# A helical minibinder against MarA

The surface covered by the starting binder ran from the greasy amino-terminal helix of the target, the multiple antibiotic resistance protein MarA, across neighboring helices where aliphatic side chains mixed with threonines and asparagines, to a partly charged patch toward the carboxyl terminus. The 92-residue binder met this surface mainly with its fourth helix and the loop leading into it, with its second helix alongside. All structures and binding effects described here were predicted by computation, and none is an experimental finding.

Target sequence: MTVLLLIFWAMLLRFHENDIESILTKDSTGNSVTEILNYLNRHYQSVTLREAAKHFGYSTFHFSTLIKESTGRTFLQIIRDIKLNQACHALRETSLSNLAICELVGYESPEHFIRTFKKTYGMTPDEYRKKNRE

Starting binder: SPDEELYRRVARKIIKRFPPENRHLARELIELFEFLLKNDPELFRIAARVFEEVLEEFRGLSPFIVYLIFKVQFREAMRRELRRRRRRRHHH

Folding the sequences together gives this model.
Amino acid sequence: MTVLLLIFWAMLLRFHENDIESILTKDSTGNSVTEILNYLNRHYQSVTLREAAKHFGYSTFHFSTLIKESTGRTFLQIIRDIKLNQACHALRETSLSNLAICELVGYESPEHFIRTFKKTYGMTPDEYRKKNRE
Amino acid sequence: SPDEELYRRVARKIIKRFPPENRHLARELIELFEFLLKNDPELFRIAARVFEEVLEEFRGLSPFIVYLIFKVQFREAMRRELRRRRRRRHHH
Repeated sequence: MTVLLLIFWAMLLRFHENDIESILTKDSTGNSVTEILNYLNRHYQSVTLREAAKHFGYSTFHFSTLIKESTGRTFLQIIRDIKLNQACHALRETSLSNLAICELVGYESPEHFIRTFKKTYGMTPDEYRKKNRE
Repeated sequence: SPDEELYRRVARKIIKRFPPENRHLARELIELFEFLLKNDPELFRIAARVFEEVLEEFRGLSPFIVYLIFKVQFREAMRRELRRRRRRRHHH
């Protein structure tokens, strides 16, 4: 049962099957990764991989590996997702313009923001706001 | 049953905490809890406890970050439980 359970939720949570042995034998790093994720949530607008790794005293290689192994996502994927989620929150809860929201979440290009938003949510920021005003 | 009541409580919290842009994460969590309830009630209870603790402790964070913290902390809690089960088997 244990191996089957790990396979199921690894597929659901994007863990690789070869991670089962890692789960059974690895020492805990959960508190460190929790602190890292909290830090990324506070600094997502401008933080780089190098800056985050330095803040926690890791090489960039070790930091990248730790994040990917622990969360199933790369540093850049996490940052992108935080930015887009905060943009969704702002679209629902404020009357800020799409340009202002783009700047707020740390995108330098409105074109890139709109394209990435649409790719991720299947609609533009304007469409999202209209759908969620009601 | 107590486990079914716990599941319903956790499912309501998932629906409440994960807005439309995070619906896919909510679906993943619901599927995980349903799988655990059916297949490993002890891990189900551990997952539910970890989830509720994460929601309480990280009340102000984005749903996406809460989801990632839950994954990390449940992975660690599961590791401890699986090691405990292995030690119990060797002890017997």

Each mutant was built on, and compared with, the best design up to that point, called the template. Mutations always refer to the binder.

## The edges of the interface

The first mutant was Glu21Leu + Glu28Gln. The binder's Glu21, in a loop, formed a salt bridge with the target's Arg92, hydrogen-bonded to its Tyr128 and rested against its Cys88 and Tyr121. Glu28, in the binder's second helix, only grazed the target's Leu12 and Leu13. With both mutations present, the predicted hold on the target loosened drastically, and the pair was discarded. The mutant could not be placed reliably on MarA. Leucine can make neither of the glutamate's polar interactions, so position 21 was the likelier culprit, although it was not changed alone.

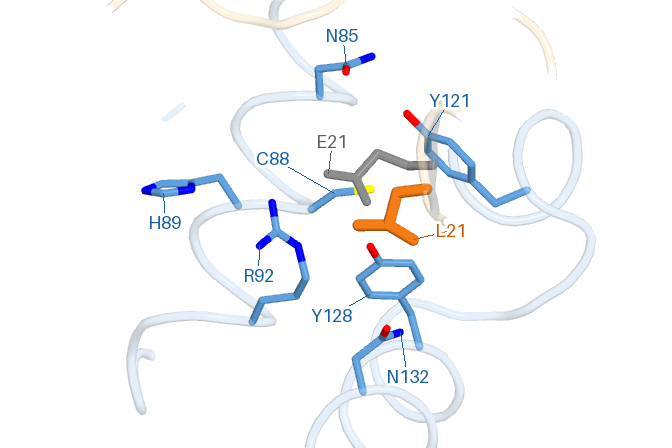
Glu21Leu, laid onto the template's pose near the target's Cys88, Arg92, Tyr121 and Tyr128, with the old side chain gray, the new one orange and target residues blue. The close-ups each come from a single predicted structure, whose polar contacts are dashed; the discussion ignores those that don't recur across predictions.

Glu31Arg reversed a charge in the second helix, where the glutamate brushed the target's Leu12. The variant showed essentially unchanged predicted binding and was not kept. Arginine brushed the same leucine, and the binder's Glu28 settled against the target's Leu13. With no charged partner in contact, the sign of the charge probably mattered little.

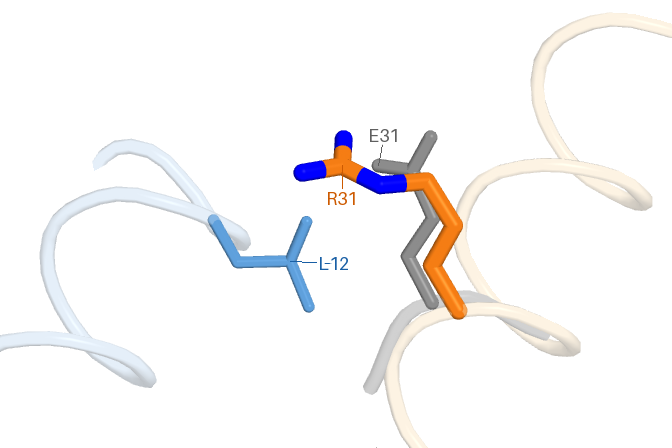
Glu31Arg beside the target's Leu12.

Phe58Tyr added a hydroxyl to a loop residue that lay against the target's Thr34. When this mutation was made, modelled recognition of the target continued unaltered, and phenylalanine stayed. Tyrosine made the same contact, suggesting that the ring did the work and the hydroxyl found nothing to do.

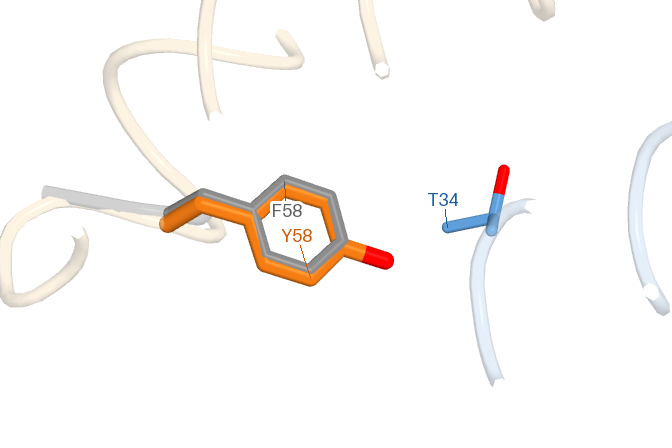
Phe58Tyr beside the target's Thr34.

## The central loop and the fourth helix

In Leu61Asn + Leu68Ala, the binder gave up a loop leucine that touched the target's Asn41 and a fourth-helix leucine that sat against the target's Leu37 and Ile78. For this pair, computed binding was steady, and the template stood. Asn61 hydrogen-bonded to the target's Asn38 and Asn41, while Ala68 scarcely reached its Leu37. The binder's Phe58 also met the target's Asn38, and the backbone of its Ser62 bonded to the target's Asn41. Polar gains may have offset lost hydrophobic packing, but the two effects could not be separated.

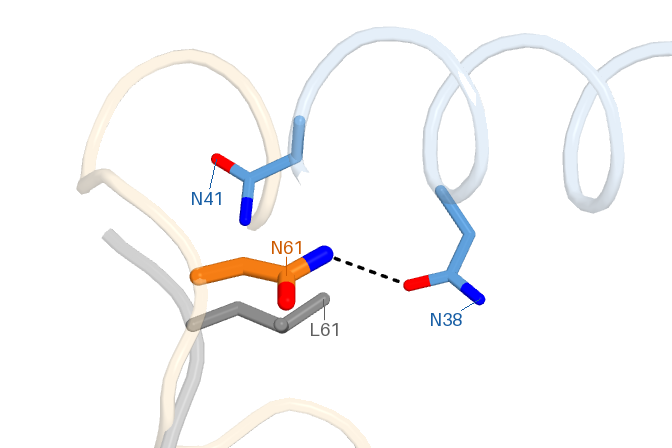
Leu61Asn with the target's Asn38 and Asn41.

Leu61Tyr changed only the loop leucine that touched the target's Asn41. Relative to the template, it made a better predicted binder, and it became the new template. Tyrosine lay against both Asn38 and Asn41 of the target and hydrogen-bonded to Asn38. Farther away, the binder's Arg83 gained a salt bridge with the target's Asp27. A polar ring is a reasonable partner for amides, though the gain may have owed as much to small adjustments elsewhere.

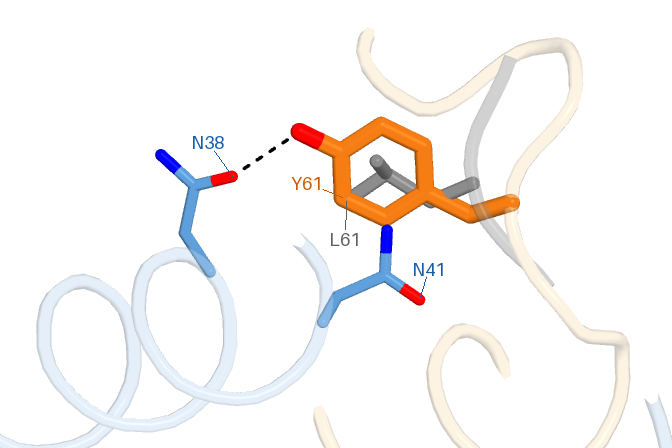
Leu61Tyr with the target's Asn38 and Asn41.

Gln73Met altered a fourth-helix glutamine that had hydrogen-bonded to the target's Thr34 in the starting design but only skimmed it in this template. With methionine present, the modelled grip loosened, so glutamine was retained. Methionine also skimmed that threonine, and the binder's Glu76 gained a hydrogen bond to the target's Ser28. These contacts did not explain the loss, though an amide may be a better neighbor for a threonine hydroxyl.

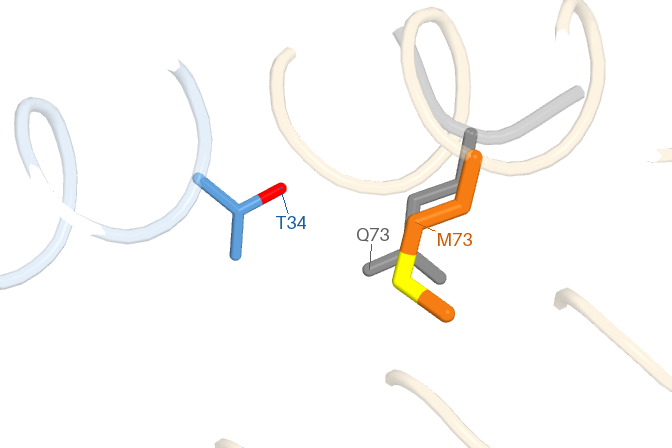
Gln73Met beside the target's Thr34.

Tyr61Met replaced the ring that covered the target's Asn38 and Asn41 and bonded to the former. This variant showed reduced predicted binding and was dropped. Methionine still touched both asparagines, but the hydrogen bond disappeared, as did the salt bridge from the binder's Arg83 to the target's Asp27. Either loss could have contributed in this template.

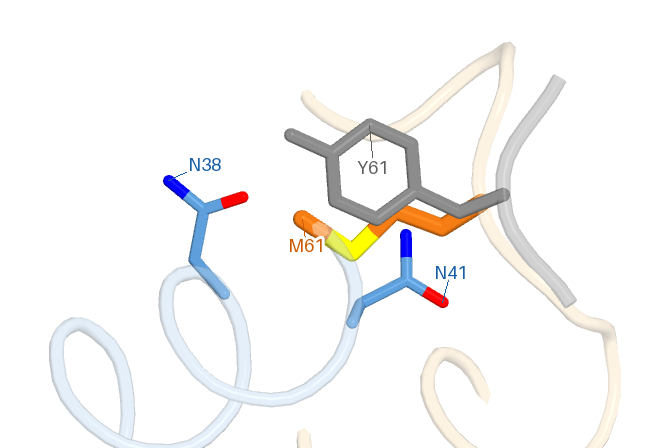
Tyr61Met with the target's Asn38 and Asn41.

## Around the target's amino-terminal helix

Leu43Arg put a charge into the binder's third helix. The leucine had touched the target's Leu5 at the start but had no lasting target contact in this template. Once the mutation was made, predicted recognition deteriorated, and leucine was kept. Arginine found no partner, yet the binder moved on the target, its Arg79 leaving the target's Ile23 and its Arg83 parting from the target's Asp27. The leucine may have supported the binder's own helix packing, making the damage indirect.

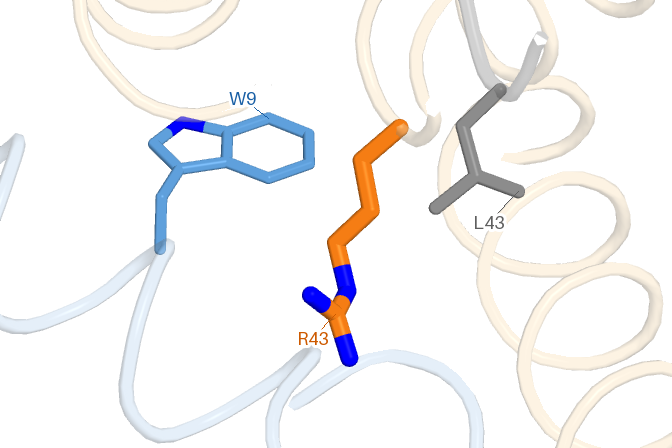
Leu43Arg, shown with the target's Trp9.

Leu25Glu + Lys71Val changed residues in the second and fourth helices that lightly touched the target's Arg73 and Thr71, respectively. For this mutant, predicted binding was higher, and both mutations entered the template. Val71 nestled against the target's Trp9 and Leu13, whereas Glu25 had no persistent partner in this model. The binder's Leu36 also met the target's Leu5, and its Glu76 bonded to the target's Ser28. Removing a lysine from greasy surroundings may have helped, as might placing an acid near the target's Arg73, but neither mutation could be credited alone.

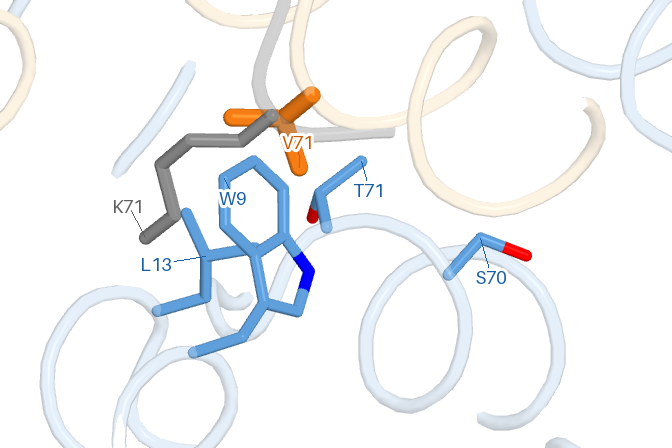
Lys71Val with the target's Trp9, Leu13, Ser70 and Thr71.

Phe35Arg + Gln73Lys introduced two positive charges. The binder's Phe35, in the second helix, lay among the target's Leu4, Leu5 and Phe8, and its Gln73 was again hydrogen-bonded to the target's Thr34. Compared with the template, this was a far poorer predicted binder, and it was set aside. Arg35 held no stable contact, and Lys73 only grazed the target's Asn31 and Thr34. The binder changed position, its Leu36, Phe74 and Glu76 losing the target's Leu5, Trp9 and Ser28, respectively. Arginine is a poor substitute for an aromatic ring in a hydrophobic cluster, but the lost glutamine probably cost something too, given the earlier methionine mutant.

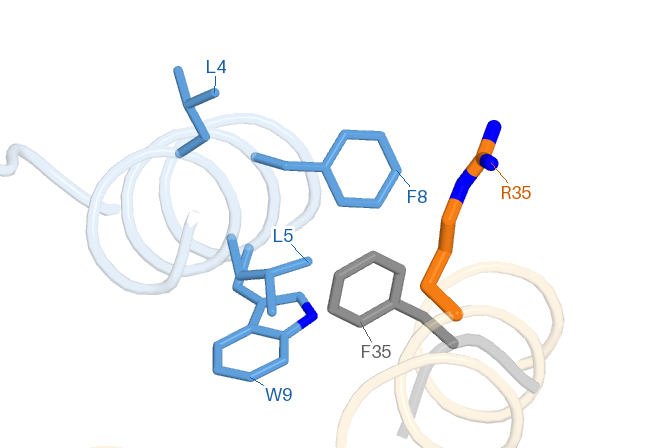
Phe35Arg with the target's Leu4, Leu5, Phe8 and Trp9.

## The patch around the target's Ile82

Ser62Asn enlarged a loop residue that hydrogen-bonded to the target's Asn85. With asparagine in place, the computed hold tightened, and the mutation was carried forward. Asn62 bonded to the target's Gln86 and to the backbone of its Ile82. The longer amide, both donor and acceptor, presumably fastened the loop better, even though the binder's Pro19 and Arg75 lost touch with the target's Arg92 and Ile23, respectively.

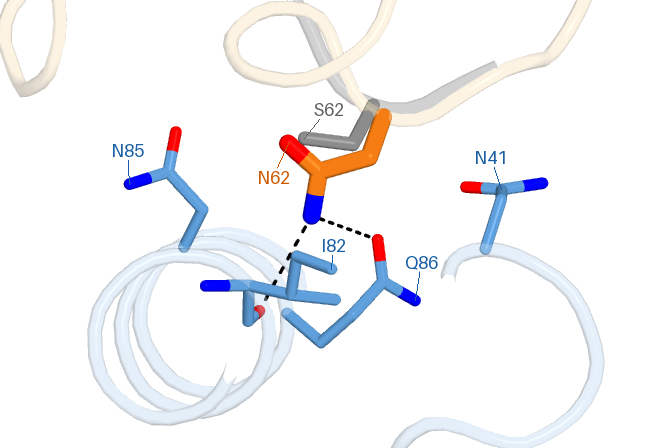
Ser62Asn with the target's Asn41, Ile82, Asn85 and Gln86.

Phe64Ile changed a ring near the start of the fourth helix that leaned on the target's Arg73, Ile78 and Asp81. The variant showed improved binding in the prediction and became the template. Isoleucine sat against the target's Asp81, Ile82 and Asn85 instead. The compact, branched side chain probably fitted this stretch of helix more snugly than the broad ring.

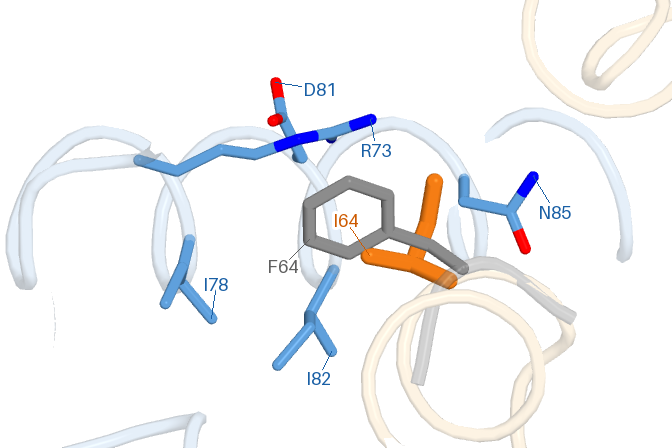
Phe64Ile with the target's Arg73, Ile78, Asp81, Ile82 and Asn85.

## Along the rim and the fourth helix

Glu28Asn + Arg83Tyr replaced two residues that hydrogen-bonded to target backbone, Glu28 at Val3 and Arg83, in the fourth helix, at Leu24. When both were made, expected recognition was much the same, and neither was adopted. Asn28 brushed the target's Thr2 and Leu4, and Tyr83 rested on its Leu24. The backbone bonds may have been worth little, or the ring may have compensated for them.

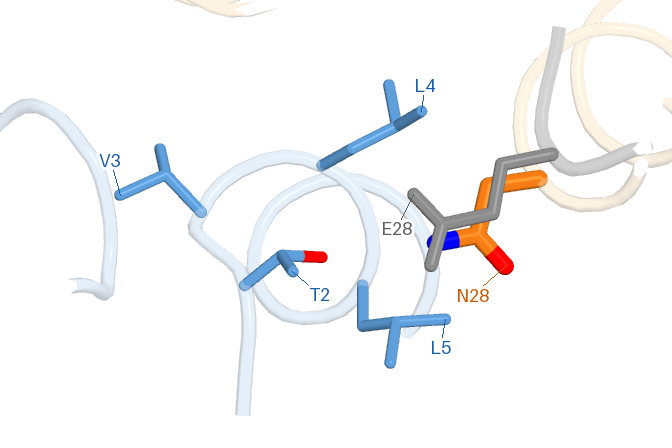
Glu28Asn with the target's Thr2, Val3, Leu4 and Leu5.

Tyr61Ala removed the ring that still lay over the target's Asn38 and Asn41 and bonded to Asn38. For this truncation, predicted binding held steady, and tyrosine remained. Alanine made only a glancing contact with the target's Asn41. The tyrosine's hydrogen bond was therefore dispensable here, and it cannot by itself account for the earlier results with leucine and methionine. Perhaps Asn62 and Ile64 now secured the loop, though the contacts did not settle the question.

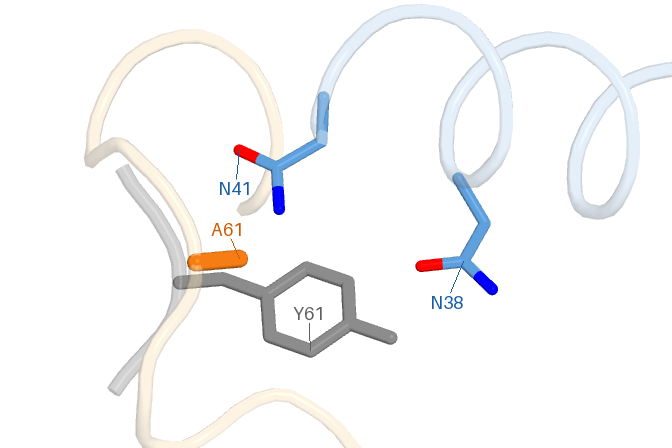
Tyr61Ala with the target's Asn38 and Asn41.

Glu28Gln + Phe70Leu changed the glutamate bonded to the backbone of the target's Val3 and a fourth-helix phenylalanine with no regular target contact. Relative to the template, the mutant was an equivalent predicted binder and was not taken up. Gln28 lay against the target's Thr2, and Leu70 stayed clear of the interface. Tolerance of glutamine here strengthened the suspicion that Glu21Leu had undone the first mutant, albeit in a different template.

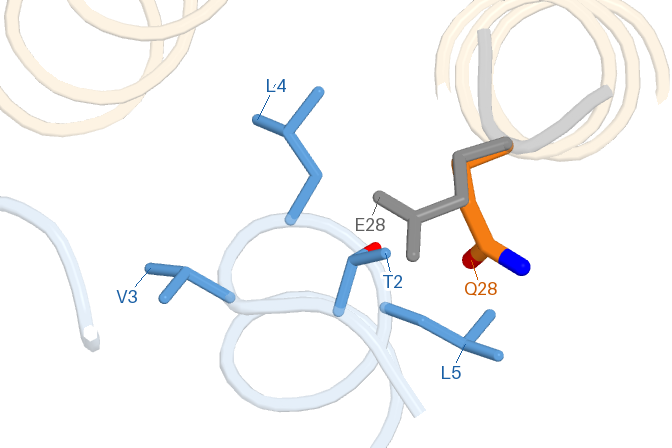
Glu28Gln with the target's Thr2, Val3, Leu4 and Leu5.

Glu76Trp placed a large ring on the fourth helix, where glutamate lay over the target's Gly30. With tryptophan present, the modelled hold was about the same, and glutamate stayed. The indole covered the target's Gly30 and reached its Leu24, while the binder's Arg75 bonded to the backbone of the target's Ser70. The site apparently had room for bulk without rewarding it.

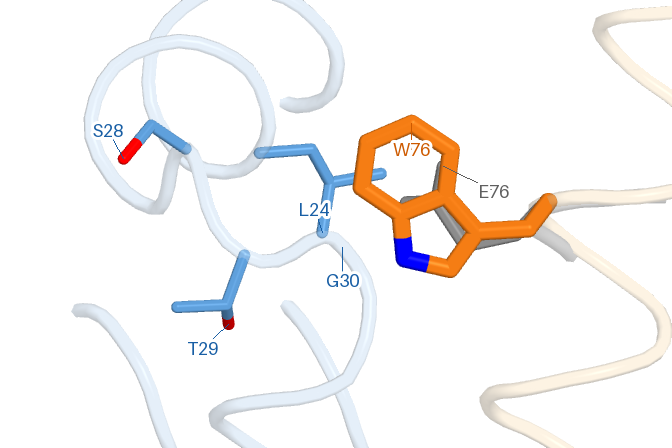
Glu76Trp with the target's Leu24, Ser28, Thr29 and Gly30.

Val71Ala shortened a side chain that by now only grazed the target's Ser70. The variant showed unchanged computed binding, and valine was retained. Alanine had no consistent target contact. Valine's packing thus seemed unimportant in this template, and the earlier gain may have come from losing the lysine or from Leu25Glu.

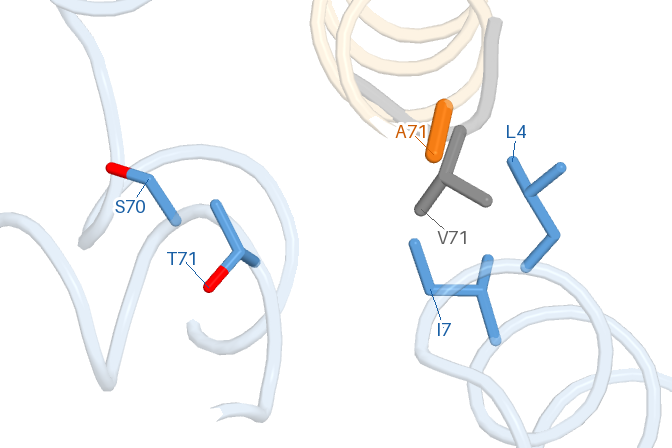
Val71Ala with the target's Leu4, Ile7, Ser70 and Thr71.

## The assembled interface

The best design carried Leu25Glu + Leu61Tyr + Ser62Asn + Phe64Ile + Lys71Val. It was predicted to bind far better than the starting design, with a confidently modelled interface in which its Glu25 formed a salt bridge with the target's Arg73.

Final binder: SPDEELYRRVARKIIKRFPPENRHEARELIELFEFLLKNDPELFRIAARVFEEVLEEFRGYNPIIVYLIFVVQFREAMRRELRRRRRRRHHH

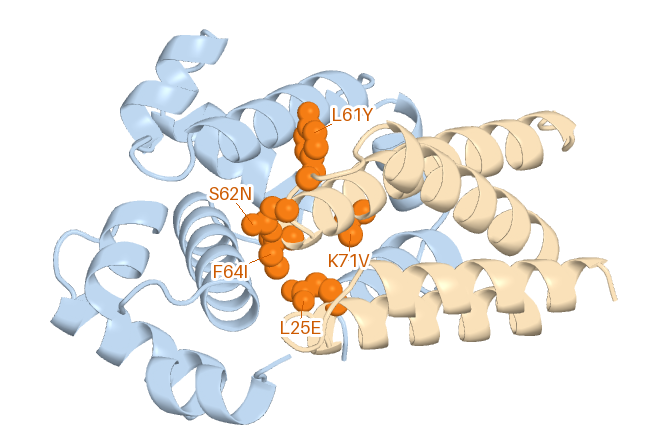
The final complex, with the target pale blue, the binder pale orange and side chains that differ from the start as orange spheres.

## What MarA wants from a binder

The predictions favored an aliphatic face on the fourth helix, with a branched Ile64 against the target's Asp81, Ile82 and Asn85. The binder's Ile65, Leu68, Ile69 and Val72 continued that face over the target's Val33, Leu37, Ile78 and Ile82, although none was tested alone. To one side, the binder's Phe35 covered the target's Leu5 and Phe8.

Around this core, the models favored well-matched polar groups on the binder: asparagine at 62 for the backbone of the target's Ile82, glutamine at 73 for its Thr34, and probably glutamate at 21 for its Arg92 and Tyr128. Glutamate at 25 and valine at 71 were favored as a pair, with alanine also acceptable at 71. Tyrosine at 61 helped early but was later replaceable by alanine, and binder positions 28, 31, 58, 70, 76 and 83 tolerated the changes tried.

The predictions argued against methionine at binder positions 61 and 73 and arginine at 43. The heaviest predicted losses came from paired mutations that included a leucine in place of Glu21 or an arginine in place of Phe35, so the models favored keeping that charged group facing the target's arginine and that ring facing its greasy helix.